Biochemist: The target is a cyanobacterial TnsA endonuclease N-terminal domain-containing protein: MNTTIWWESQIERDYIYLLEIDPSVITYKGQPFCVSYNDGGTQRTYTPDFWVQRLDRQQVVEVKPLSKVNSEENLIKFRHITVECQKLGMEFVVVTDTMTRIQPKLDNIKLLYKYARCPLELQLLLECQRYFVCTEPKPLKQVCLEMEPKGISKNHLFKLLYFGFLSTDLMQPINANSLIKLNDKQVNVAELILK

The starting design is an 84-residue minibinder: MSKKERKKRRRKRKKELEKEFAKAQDNPEAIYALFQEVKSEFVGKDNEDLLEILRIDIEEGEEPLVKYIKKKIKELIENIENLQ

Structure prediction before any mutation:
Amino acid sequence: MNTTIWWESQIERDYIYLLEIDPSVITYKGQPFCVSYNDGGTQRTYTPDFWVQRLDRQQVVEVKPLSKVNSEENLIKFRHITVECQKLGMEFVVVTDTMTRIQPKLDNIKLLYKYARCPLELQLLLECQRYFVCTEPKPLKQVCLEMEPKGISKNHLFKLLYFGFLSTDLMQPINANSLIKLNDKQVNVAELILK
Amino acid sequence: MSKKERKKRRRKRKKELEKEFAKAQDNPEAIYALFQEVKSEFVGKDNEDLLEILRIDIEEGEEPLVKYIKKKIKELIENIENLQ
């Protein structure tokens, strides 16, 4: 197996987890289009790893291991691609393994993702909202015990954490002591009930 | 299934929902259950209805919330034959 190709595909996979949970991302596409540029008289083409649409900008994304970003070949290529992206009104960014493998955050996201498709009825969502409004953050163990009589399980809580209706510190491993609260600024949680 | 058969099925569905809607009156549990029956038809571009449901629940309370949900279900039932 080519080690560089294996590493890049791992970084791409992990970056997808980060894109999926990021509320500022409207949409994204893998290998979206080709960019042409002239390198010292030689016409070259480049296909980005991702294109990402955010509210106020579009990003063209190259995935590269940090150890390979600063090679002379890559620096020349990236300068050309940056210029071509700017002509199209897009930002060029390089995403490395150190940007995607921020632990324990990445592992926490992968854990929560397992529950993203858990069924959740409107009545239970309203019970969760009423429980958490005007309360201080509480340990997950306490939340589970208090909410169980209301029909709300850990599976529902992890779905709500995944979609940002609830929040916890993702820079700590999620466990019984994790403090859970309502996310004051999370909007557009449309997929909780209707999908 | 033909276009004619799909339209007949939607009319039957509409009549069933109208019966359940009248039966529910202002009972919150019955209204929430009816919402679950029709939630797939609440497909909206920005999911504005869900956000308004959440806001009303916190800011106004259950009586206005039930009224709002009833209004939205009624609008859905009235337009059910136009759904794709």

Where do they meet?

Structural biologist: Mainly the binder's second and third helices cover the target's helical residues L122, L125, L126, Q129, R130, V189, A190 and I193, plus neighboring loops. Residues numbered above 100 are the target's; the rest are the binder's. All structures and binding effects here are model predictions, untested by experiment.

Biochemist: Take Y32W/F35M. In helix 2, Y32 lies against Q123 and L126, and F35 against L122 and I193.

Structural biologist: Computed binding drops sharply, with no reliable placement on the target. Reshaping both rings probably spoils their fit around the leucines.

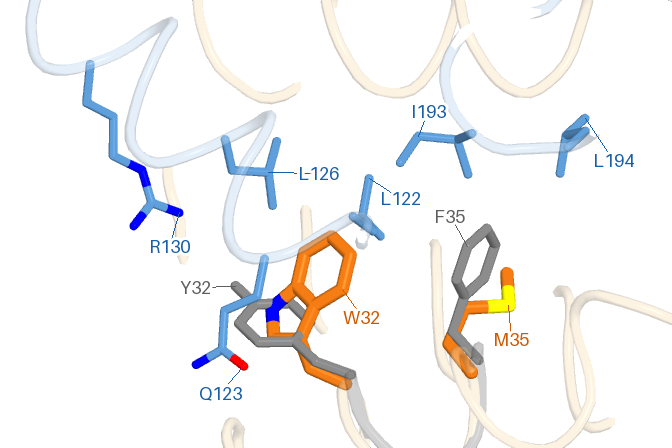
Y32W/F35M near L122, L126 and I193, with old side chains gray, new ones orange and target residues blue. The close-ups each come from a single predicted structure, whose polar contacts are dashed; the text counts only contacts that most of the models share.

Biochemist: What about L51F/L65K? L51 has no steady partner, while L65, in helix 4, touches L126.

Structural biologist: It comes out far behind the start in the prediction, without a dependable pose. Lysine may put a charge where L126 needs nonpolar cover.

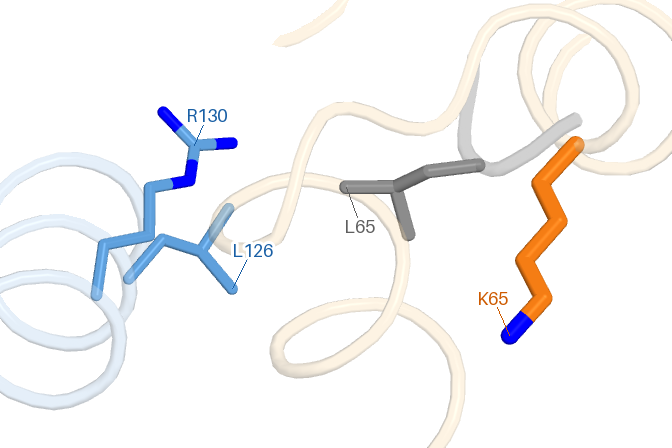
L65K beside L126 and R130.

Biochemist: And E59N/E62D? E59 makes no lasting target contact, and E62 grazes R130.

Structural biologist: The pair is computed to be strongly unfavorable, and the docking becomes uncertain. Such sparse contacts don't explain that.

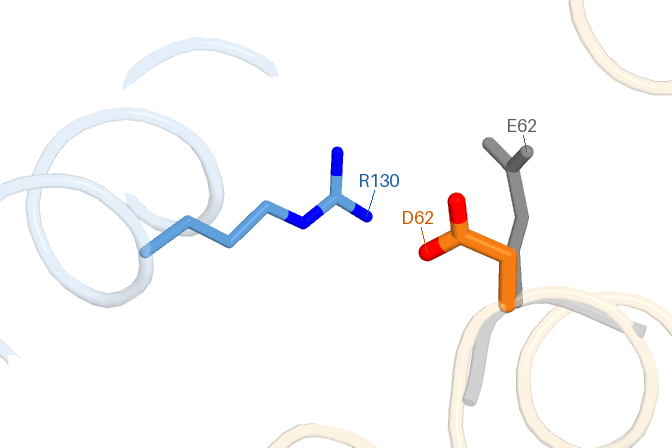
E62D next to R130.

Biochemist: L54F/D57V changes helix 3. L54 contacts L125, Q129 and V189; D57 touches L126, hydrogen-bonds to Q129 and forms a salt bridge with R130.

Structural biologist: Computed binding goes down. The binder shifts, with F54 meeting F165, V187 and V189, and V57 meeting L125 and L126. This greasy contact apparently cannot replace the aspartate's polar bonds, though the bulkier F54 may contribute.

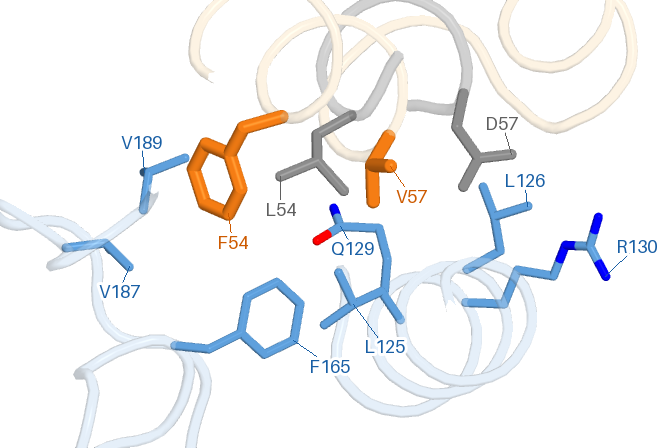
L54F/D57V among L125, L126, Q129, R130, F165 and V189.

Biochemist: How does Q36H/E62K fare? Q36 rests on E121 and hydrogen-bonds to the L122 backbone, while E62 is near R130.

Structural biologist: It falls far behind in the prediction, with no convincing complex. Histidine may miss that backbone bond, and lysine could repel R130.

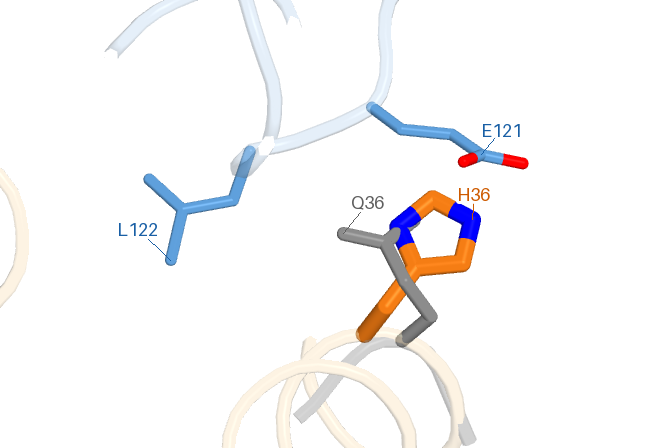
Q36H by E121 and L122.

Biochemist: Consider N47D/I58R, both in helix 3. N47 brushes A190, and I58 sits against Q129 and V133.

Structural biologist: Computed binding goes up, making this mutant the current lead. D47 hydrogen-bonds to the backbone of V189 and A190, while R58 only skims Q129 and V133. Aspartate suits exposed backbone NH groups at the start of a helix, which may explain the gain, but neither mutation is isolated.

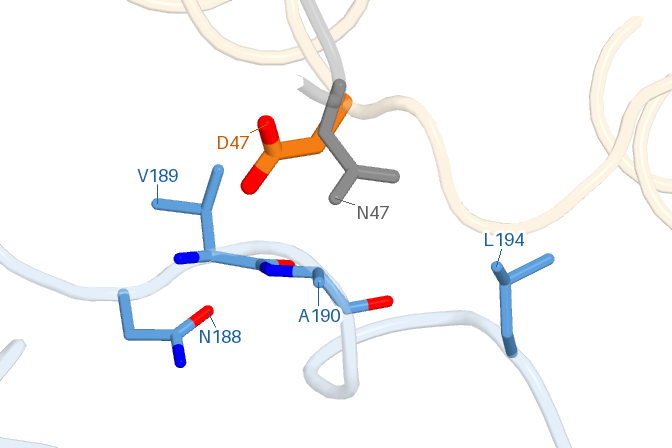
N47D alongside N188, V189 and A190.

Biochemist: On that background, what about Y32W/G44V? Y32 now also hydrogen-bonds to R130, and G44 is a loop residue without a regular partner.

Structural biologist: That is computed to be very unfavorable. W32 still meets Q123 and L126 but lacks the R130 bond, and V44 hardly reaches I193. Q36 loses its L122 backbone bond, and L65 leaves L126. The larger ring may displace its neighbors, or valine may strain the loop.

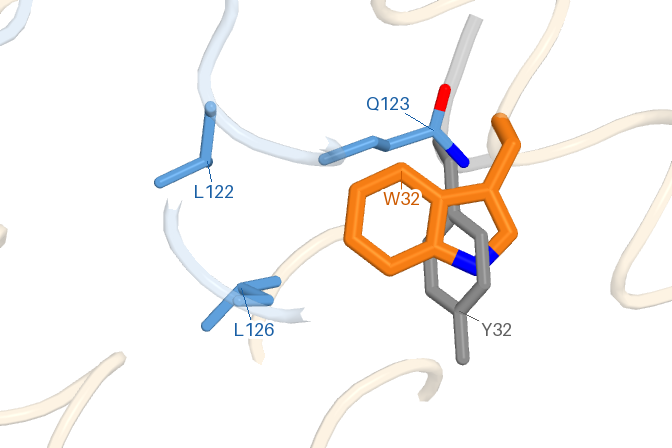
Y32W with L122, Q123 and L126.

Biochemist: And F35P/I53V? F35 covers L122 and I193, whereas I53, in helix 3, lightly touches L122 and L126.

Structural biologist: Computed binding plunges, and no pose is trustworthy. I suspect the proline, which removes an aromatic contact and tends to break helices.

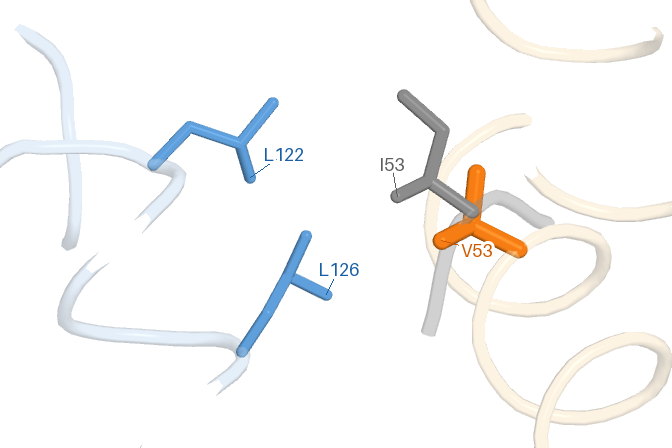
I53V near L122 and L126.

Biochemist: Y32T/S40F replaces the tyrosine facing Q123, L126 and R130, and a helix 2 serine with no consistent contact.

Structural biologist: The mutant trails the current lead badly in the prediction and has no clear binding position. Threonine is probably too short to cover L126, and phenylalanine might crowd the interface's edge.

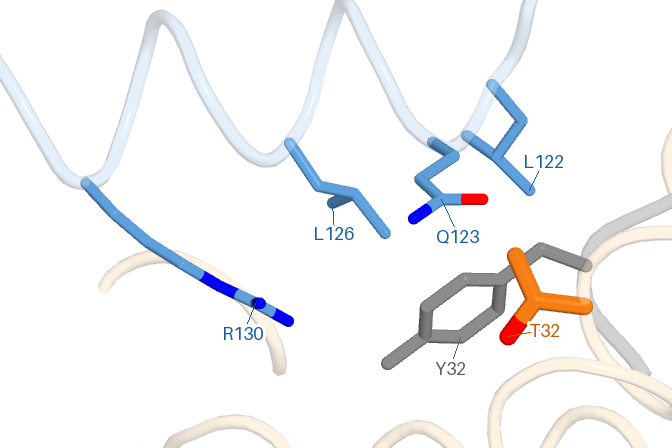
Y32T facing Q123, L126 and R130.

Biochemist: What happens with K45M/R58L? K45, in the loop, has no stable partner, and R58 just reaches Q129 and V133.

Structural biologist: Computed binding goes far down, leaving the placement unresolved. Losing two positive charges could matter, but the contacts offer little explanation.

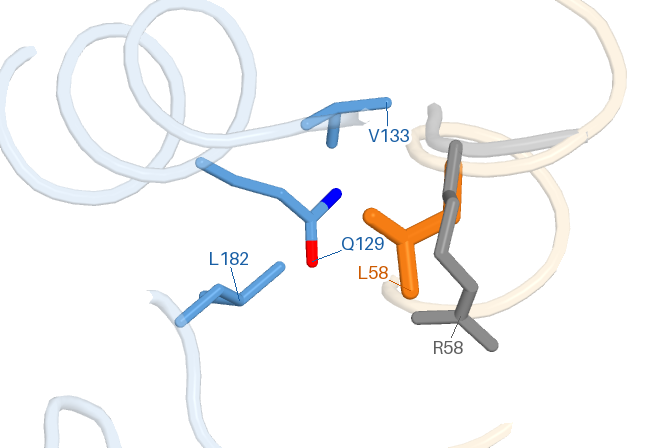
R58L beside Q129 and V133.

Biochemist: Take A22K/I53V. A22, in helix 1, doesn't engage the target, and I53 skims L122 and L126.

Structural biologist: It comes out ahead in the prediction and becomes the current lead, retaining N47D/I58R. K22 has no steady contact, and V53 only grazes L126. Elsewhere, Q36 gains I193 and K195, K39 gains A190, and Y32 loses its R130 bond. The benefit seems indirect, perhaps a resettling of helix 2, and could come from either mutation. Valine's acceptability here strengthens the case against the earlier proline.

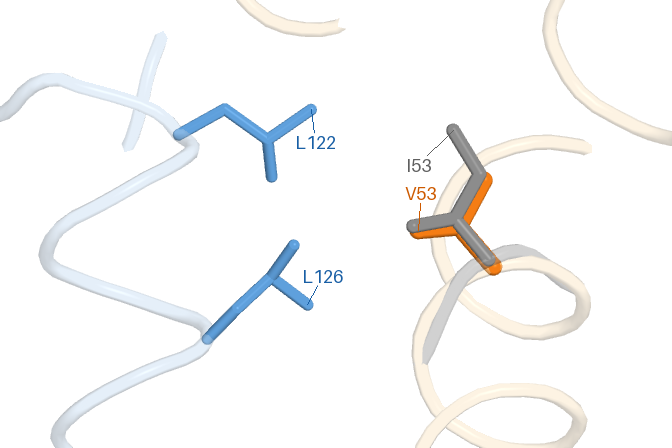
I53V by L122 and L126.

Biochemist: And K39L/L65Y, where K39 leans on A190 and L65 on L126?

Structural biologist: The combination is computed to be heavily unfavorable, with no credible docking. Tyrosine may be too large beside L126, though losing the lysine could matter too.

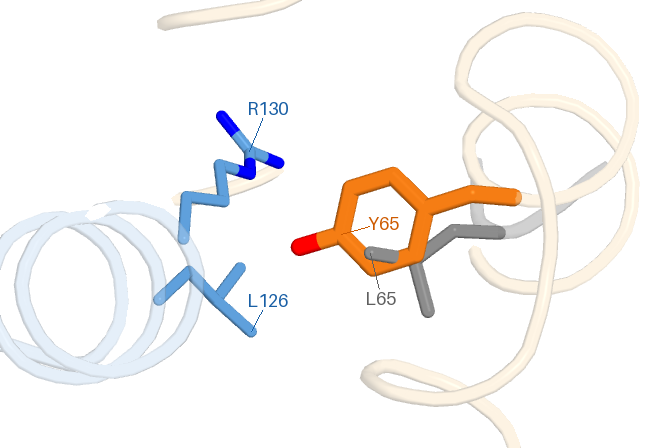
L65Y near L126 and R130.

Biochemist: How about S40V/D57I? S40 now hydrogen-bonds to the K195 backbone, and D57 holds Q129 and R130.

Structural biologist: Computed binding goes down steeply. The binder moves, V40 loses touch with the target, and I57 lies against L125, L126 and Q129. K39 picks up backbone bonds to I193 and L194, but Q36 loses those to L120, L122 and I193. As with valine, a nonpolar residue at 57 cannot pair with R130, which may let the binder slide.

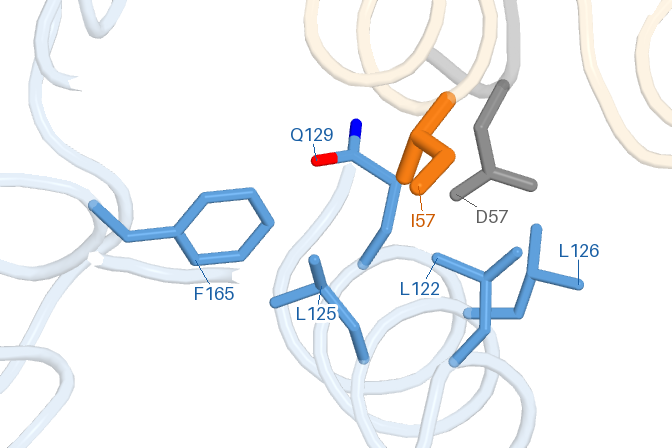
D57I among L125, L126 and Q129.

Biochemist: Consider L54Y/L65H. L54 nestles among L125, Q129, F165 and V189, and L65 covers L126.

Structural biologist: This lands far behind in the prediction, lacking a settled pose. Both mutations put polar rings against largely hydrophobic surfaces, probably a mismatch in shape and chemistry.

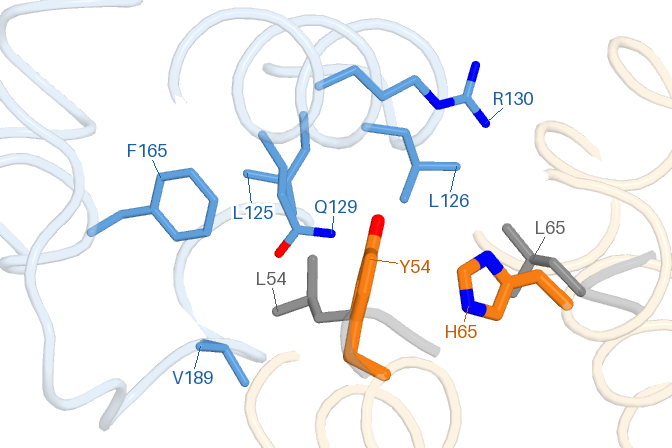
L54Y/L65H around L125, L126, F165 and V189.

Biochemist: What about L50E/R58K? L50, in helix 3, contacts V189 and I193, and R58 now hydrogen-bonds to Q129.

Structural biologist: Computed binding falls a long way, and the complex is poorly defined. Burying glutamate against those nonpolar side chains is likely costly, and lysine may not reproduce arginine's bond.

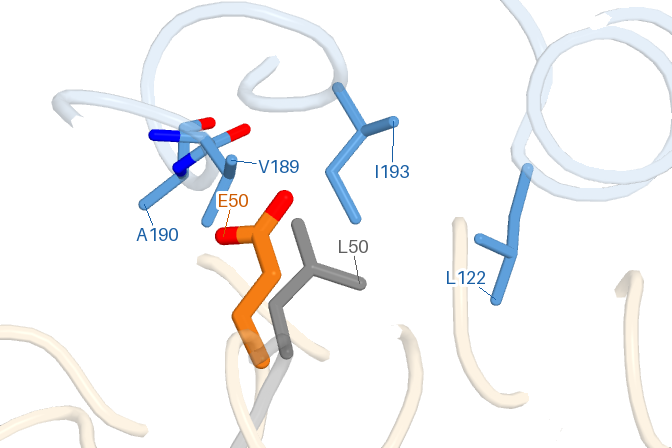
L50E facing V189 and I193.

Biochemist: And A30D/D47N? A30, in helix 2, has no persistent contact, while D47 bonds to the backbone of N188, V189 and A190.

Structural biologist: It comes out about level in the prediction, so the current lead stays. D30 finds no partner, while N47 bonds to the backbone of V187, V189 and A190, and to N188. Hydrogen bonding therefore seems more important here than charge, which cautions against crediting the earlier gain to aspartate alone.

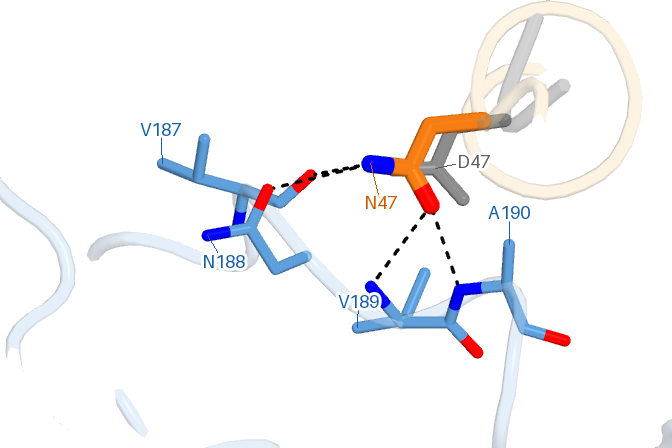
D47N with V187, N188, V189 and A190.

Biochemist: L50V/L54Q changes the leucine on V189 and I193, and the one amid L125, Q129, F165 and V189.

Structural biologist: That is computed to be markedly unfavorable, and the binder cannot be placed with confidence. Shortening one leucine and making the other polar probably weakens the hydrophobic center.

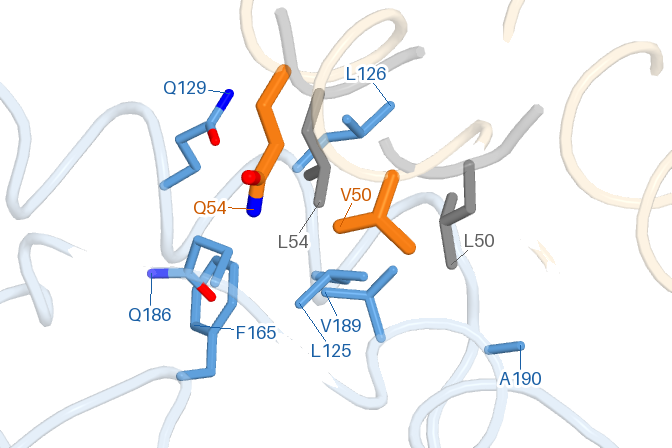
L50V/L54Q near L125, F165 and V189.

Biochemist: Which design is best overall?

Structural biologist: The one carrying A22K/N47D/I53V/I58R, which is far ahead of the start in the prediction and has a confidently modelled interface: MSKKERKKRRRKRKKELEKEFKKAQDNPEAIYALFQEVKSEFVGKDDEDLLEVLRIDREEGEEPLVKYIKKKIKELIENIENLQ

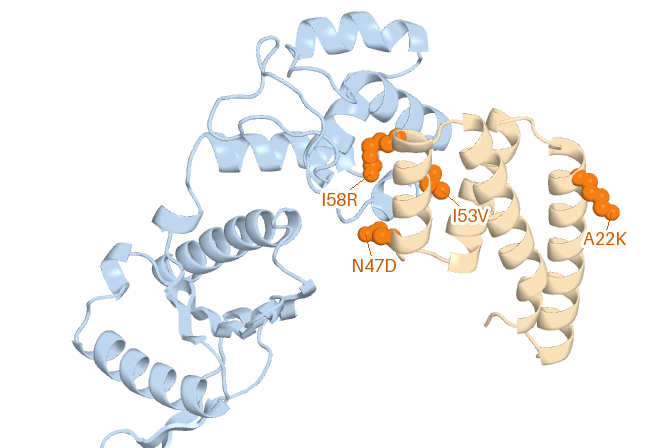
The final complex, with the target pale blue, the binder pale orange and side chains differing from the start as orange spheres.

Biochemist: What does this target want from a binder?

Structural biologist: The predictions favor a close-fitting hydrophobic center: binder L50 and L54 around target V189, F35 on L122, and Y32 and L65 on L126. Valine is acceptable at 53.

Around that, they favor polar anchors. Binder D57 pairs with target Q129 and R130, supported by R58 on Q129 and E62 on R130. Q36 and S40 bond to the target's backbone, as does aspartate or asparagine at 47, and K45 forms a salt bridge with E191.

Because mutations came in pairs, individual preferences remain inferences. Still, the predictions argue against charged, polar or oversized replacements for the central leucines, exchanging the aromatics at 32 and 35, proline within helix 2, and trading the aspartate at 57 for a hydrophobic side chain.